# A minibinder against an RbsD/FucU domain protein

The target is an RbsD/FucU domain-containing protein from Salinibacterium.

Target sequence: MISAPIIHPPILSALAAAGHKSTIMIADAHFAAATTAGRRATVAYLNFTEGTPLTSDVLATLMQMVPFERYTSMVTPDGFHSPVSAEVEALLGSDVPHDLLEREEFYDLIRGDDLILCIVTGDTRRFANVLVTVGVNTRSTVS

Starting minibinder, 88 residues: QSLIELLRELERIIKSEPQYRIVTRAISHVLEAAESGDEEDAETAIRVLRAAARGQLRFIRFHGEDDERSREVQELMERALEELDRMQ

Here is the predicted structure of the unmutated complex.
Amino acid sequence: MISAPIIHPPILSALAAAGHKSTIMIADAHFAAATTAGRRATVAYLNFTEGTPLTSDVLATLMQMVPFERYTSMVTPDGFHSPVSAEVEALLGSDVPHDLLEREEFYDLIRGDDLILCIVTGDTRRFANVLVTVGVNTRSTVS
Amino acid sequence: QSLIELLRELERIIKSEPQYRIVTRAISHVLEAAESGDEEDAETAIRVLRAAARGQLRFIRFHGEDDERSREVQELMERALEELDRMQ
């Protein structure tokens, strides 16, 4: 077993291949990843049981390994506020740009060539999806 | 020791460390939500803290330095997660 926050072989392979502007879909348990994710994407199923892992759990773990410069979510129906949207904003911080897209535009990104990884979670909450965009590594060894 | 006291102690130790920025922000959110009484915000804040702390502990266990401060942070964070898990 490697000593890393993530030990999943297909996920590690996709993260190692990720570059600036590559995208990662973190999908709720309802998402039809097999028929929607672009042909270049790795699809990883982590949905073992209801509620595990949550979208926020996956995001928080990915953030230990990959810098994200923006995130994208789908517009929800009138009056519905996804609890996942608040969790994602709190994890990434309010200074990270957030794009809201209509359903077809959101799906176009997921079908597109920039998607390198789609992780299907056990999150059963409505609209528990987020697309994150890989940034540049600005980590400093002096702090 | 209450969860709030534990979180204030943890925050005090880590708030100046860039590597803990996400967890520090999550602790501040929980503390603020507790004071405001906004139940929905508190549920969000708790879920975010659990996620951030678990991610950080996974990193510390494999990549963290083996010194007294790092061990103290790990112990406090593990205790905080135990308390947060009891709230579910």

The site spans helical stretches of the target at S56–Q64 and A86–L92, with nearby loops including S3–P5. The binder meets it with helices 2 and 3. All structures and binding outcomes here are computer predictions, not measurements. Each variant is built on the baseline, the best design up to that point.

## Helix 3 and the target's helices

A52S is predicted to be unfavorable. Binder A52, on helix 3, only grazes target A60 and L91, and with serine the complex cannot be placed reliably. A hydroxyl may be poorly suited to these nonpolar neighbors. The baseline keeps alanine.

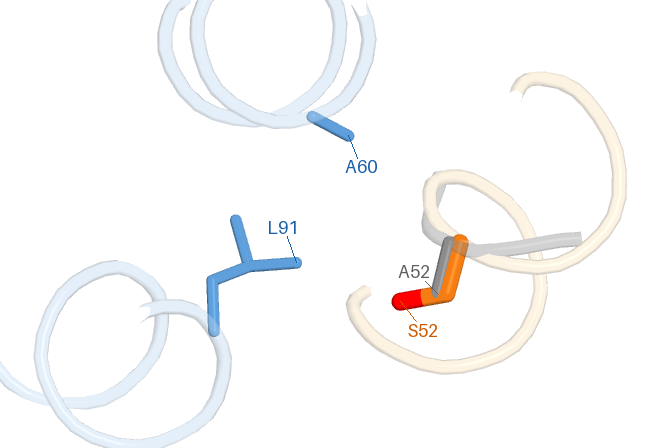
Binder A52S near target A60 and L91, with the old side chain gray, the new one orange and target residues blue. Only one of the repeated predictions is pictured each time, with dashes for its possible hydrogen bonds; only those that persist from model to model count as bonds in the text.

Our model suggests that V48A leaves recognition of the target about the same. Binder V48, on helix 3, rests against target E87, A90 and L91. Alanine retains only L91, which binder A51 now also touches, perhaps offsetting the loss. Valine stays.

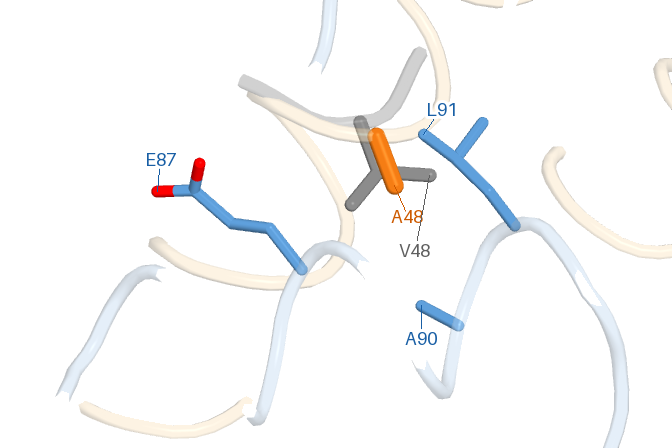
Binder V48A with target E87, A90 and L91.

Relative to the baseline, R47M/R58M is predicted to bind worse. On helix 3, binder R47 lies against target L54 and forms a salt bridge with E87, though close to the like-charged R125. Binder R58 contacts target P5 and hydrogen bonds to T61. Methionine offers neither polar interaction, and no dependable binding mode emerges. Either mutation could be responsible, and neither is kept.

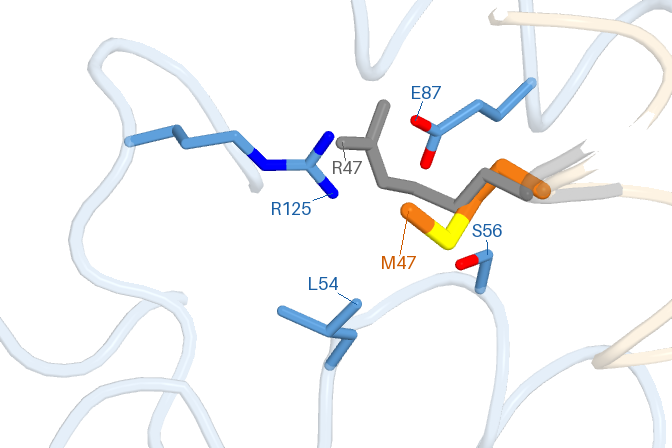
Binder R47M with target L54, S56, E87 and R125.

## The nonpolar patch and the target's N-terminal side

I22M/F62W comes out favorable in the prediction. On helix 2, binder I22 touches only target M63, whereas the longer, flexible methionine also reaches A60 and L91. On helix 3, tryptophan keeps the contacts of binder F62 with target S3 and A4 and adds M1. Broader nonpolar contact may explain the gain, but it cannot be assigned to one mutation. The pair enters the baseline.

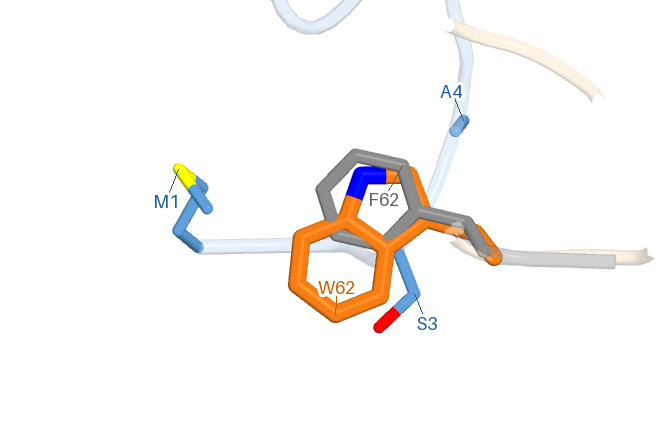
Binder F62W with target M1, S3 and A4.

Our model suggests that V48M/R58Y severely hinders recognition. No reliable pose is found. Methionine may crowd the spot where binder V48 meets target E87, A90 and L91, while tyrosine may fail to replace binder R58 against target P5 and T61. The effects cannot be separated, and both mutations are dropped.

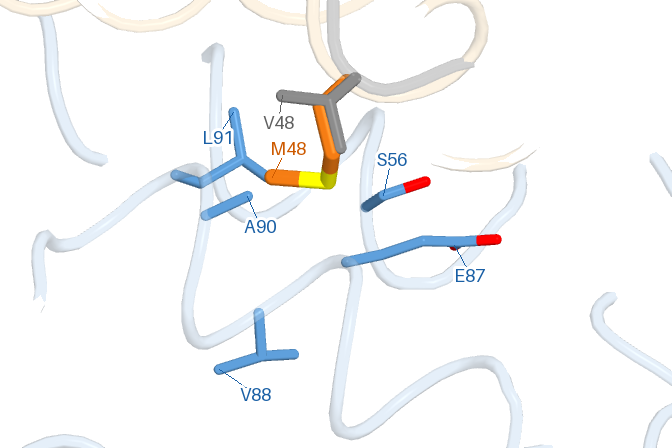
Binder V48M, laid onto the earlier design's pose, with target S56, E87, V88, A90 and L91.

Compared with the baseline, Q56M is expected to bind less well. Either side chain at this helix 3 position just brushes target Q64. Binder R25 gains a hydrogen bond to the backbone of target A90, while binder H63 loses one to the backbone of target S3. These shifts give no clear explanation, though a polar amide may suit the neighborhood better. Glutamine stays.

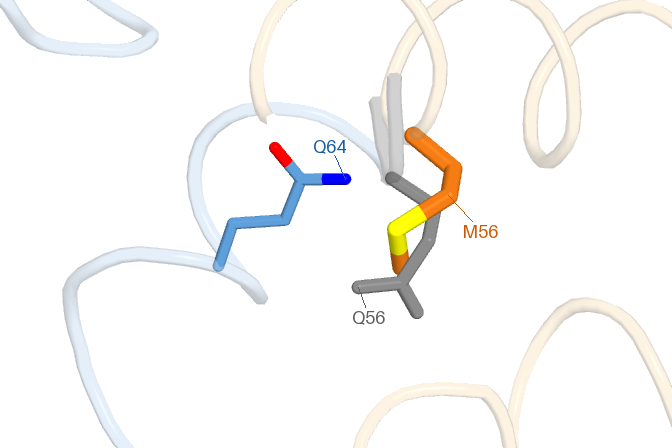
Binder Q56M beside target Q64.

A52S, now in the M22/W62 background, is predicted to be unfavorable. Serine skims target A60 and L91 much as alanine does. Binder W62 gains contact with target P5 and a hydrogen bond to the backbone of S3, while binder H63 loses its bond to that residue. Both serine variants fit a cost for placing a hydroxyl by a nonpolar surface, so alanine remains.

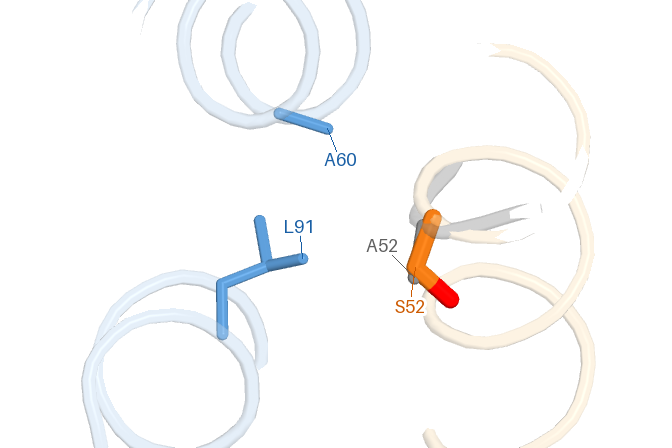
Binder A52S with target A60 and L91.

Our model suggests that F59G enhances recognition. Binder F59, on helix 3, leans on target P5 and Q64, which glycine hardly reaches. Binder W62 trades target S3 for P5 and M65, and binder R25 gains a hydrogen bond to the backbone of target A90. Binder T44 loses target A86, and binder H63 loses its bond to target S3. Glycine usually destabilizes a helix, but removing the ring may let the surfaces settle together better. G59 is carried forward.

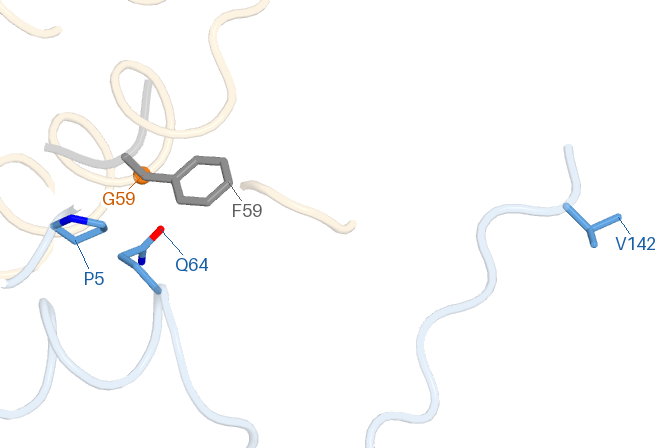
Binder F59G with target P5, Q64 and V142.

## The binder's N-terminus

Q1S is predicted to bind about as well as the baseline. Neither residue at this loop position holds a steady contact with the target, consistent with the outcome. Binder R25 picks up target G93 without evident benefit. The mutation is not kept.

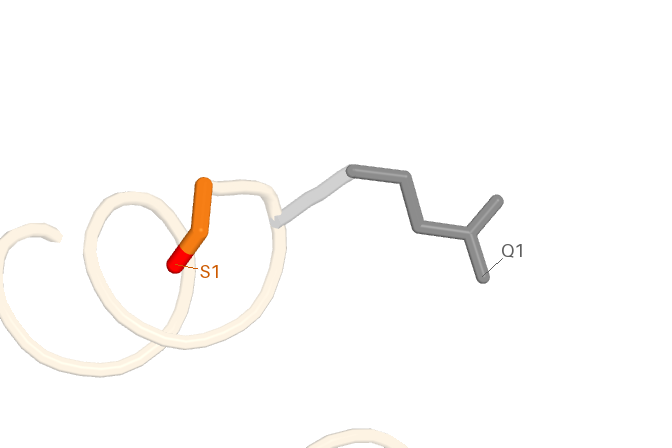
Binder Q1S, with the old binder laid onto the new pose and no target residue close enough to draw.

## Along the face of helix 3

R47Q has essentially no predicted effect. Glutamine gives up the salt bridge to target E87 but still lies against it, hydrogen bonds to target S56 and D57, and removes the like charge near target R125. Binder T44 regains target A86, while hydrogen bonds from binder R25 to target A90 and from binder Q56 to target Q64 disappear. Gains and losses may cancel. Arginine stays.

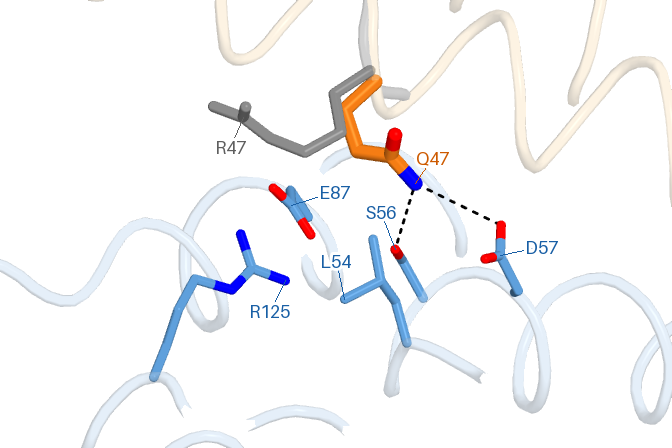
Binder R47Q with target L54, S56, D57, E87 and R125.

Our model suggests that G55A makes little difference to recognition. Binder G55 sits at the edge of contact with target A60, T61 and Q64, and the added methyl meets A60. Binder R25 gains target G93 and a hydrogen bond to the backbone of L92. However, binder A51 loses target S56, and binder R58 loses its bond to target T61. The exchange appears even, and glycine remains.

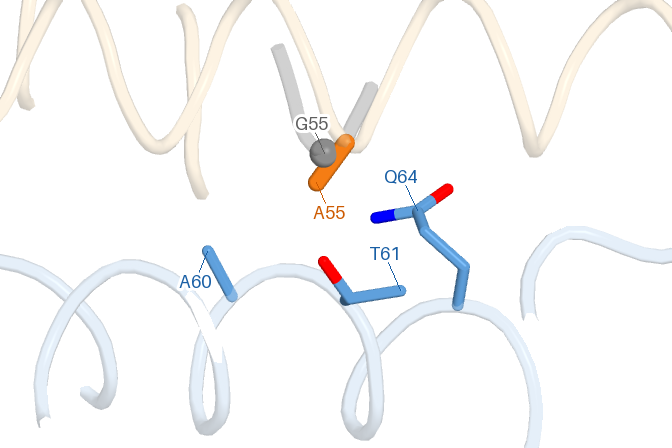
Binder G55A with target A60, T61 and Q64.

Relative to the baseline, R47N is expected to bind about the same. Asparagine stays against target E87 and replaces the salt bridge with a hydrogen bond, while binder Q56 loses its bond to target Q64. Together with R47Q, this suggests that a neutral polar group can stand in for the charge. The baseline is unchanged.

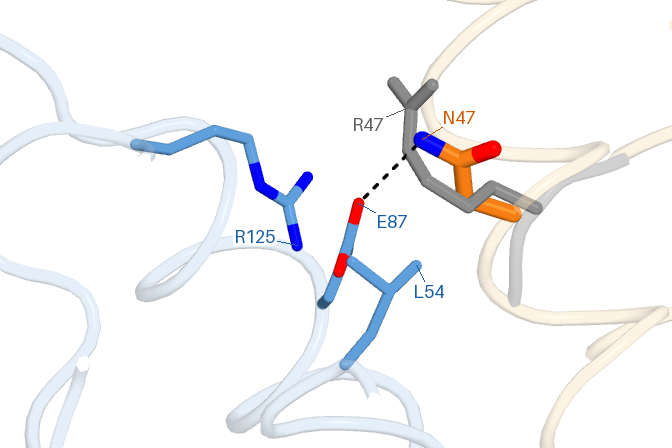
Binder R47N with target L54, E87 and R125.

W62A is favorable by prediction. Binder W62 contacts target A4, P5 and M65, and alanine keeps the first two. Binder R25 exchanges its backbone hydrogen bond to target A90 for one to L92 and gains contact with G93. With G59 present, a small side chain may seat better against the target's N-terminal loop. This also raises the possibility that M22 drove the earlier I22M/F62W gain, though it is never tested alone. A62 joins the baseline.

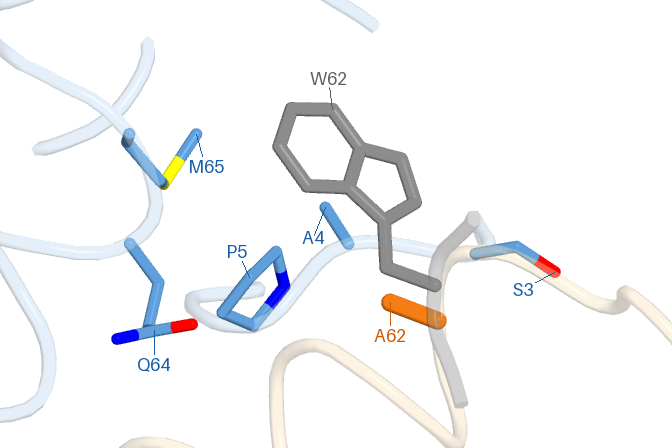
Binder W62A with target S3, A4, P5, Q64 and M65.

## Helices 2 and 3 around target A90 and S56

Our model suggests that H29F improves recognition. Binder H29, on helix 2, has no persistent target contact, whereas phenylalanine settles on target A90. Binder R25 recovers its hydrogen bond to the backbone of that residue, and binder R47 regains target L54. A nonpolar ring plausibly covers the alanine methyl better than a polar imidazole does. F29 is carried forward.

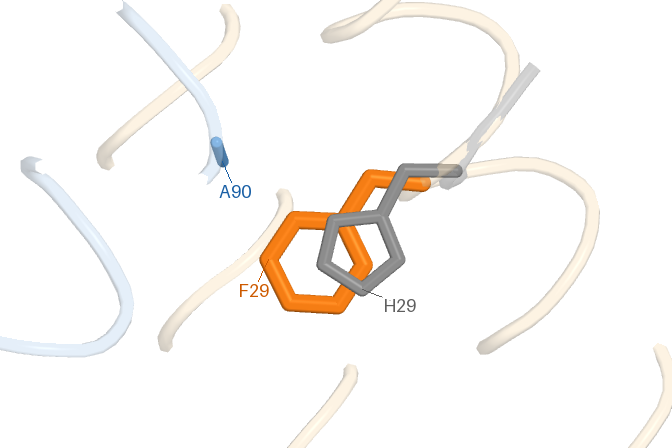
Binder H29F beside target A90.

Against this baseline, R25Y is predicted to bind far worse. Binder R25, on helix 2, hydrogen bonds to the backbone of target A90, L91 and L92 and touches G93. Arginine's multiple donors suit the carbonyls exposed at a helix end, an arrangement tyrosine cannot reproduce. The binder adopts a different pose, with Y25 against target A4, P5 and M65, suggesting the loss of an anchor. Arginine stays.

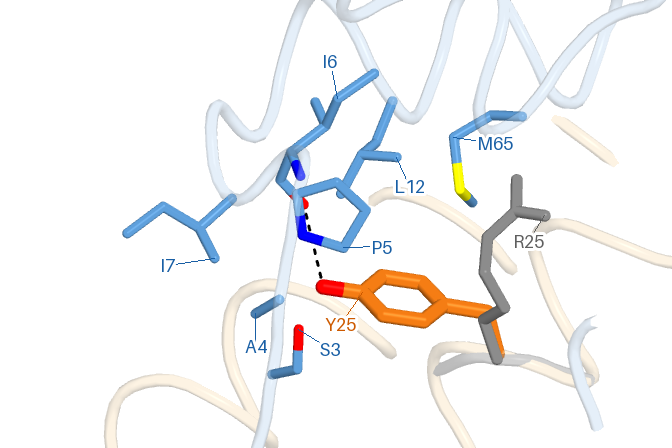
Binder R25Y, with the old binder laid onto the new pose, and target S3, A4, P5, I6, I7, L12 and M65.

A51K is predicted to be strongly unfavorable. Binder A51, on helix 3, fits against target S56, and lysine leaves the complex without a trustworthy pose. There may be too little room for a long, charged side chain. Alanine stays.

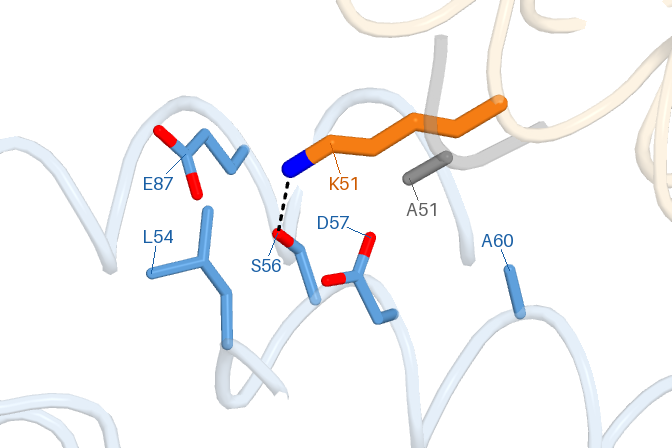
Binder A51K with target L54, S56, D57, A60 and E87.

## What the target favors

The best design is the H29F variant, carrying I22M/H29F/F59G/F62A relative to the start. It is predicted to bind far better than the starting design, with a confidently modelled interface.

Final sequence: QSLIELLRELERIIKSEPQYRMVTRAISFVLEAAESGDEEDAETAIRVLRAAARGQLRGIRAHGEDDERSREVQELMERALEELDRMQ

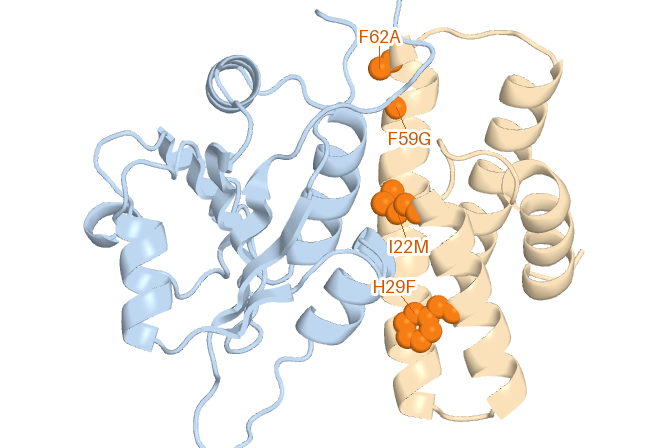
The final complex, with the target pale blue, the binder pale orange and side chains that differ from the start as orange spheres.

On binder helix 2, the predictions favor arginine at 25, bonding to the backbone of target A90–L92. Nonpolar side chains flank it: F29 on target A90, and M22 on target A60, M63 and L91.

On binder helix 3, they favor small residues where the surfaces meet: alanine at 51, 52 and 62, glycine at 59, and either at 55. Position 48 accepts valine or alanine against target L91, and 47 accepts arginine, glutamine or asparagine against target E87. Binder Q56 hydrogen bonds to target Q64 in the final model. Binder R58, by target P5 and T61, is worth retaining, although it is only ever changed alongside another residue.

The predictions argue against tyrosine at binder position 25, lysine at 51, serine at 52, methionine at 56, and the pairs R47M/R58M and V48M/R58Y. They also disfavor phenylalanine at 59 and, once 59 is glycine, tryptophan at 62.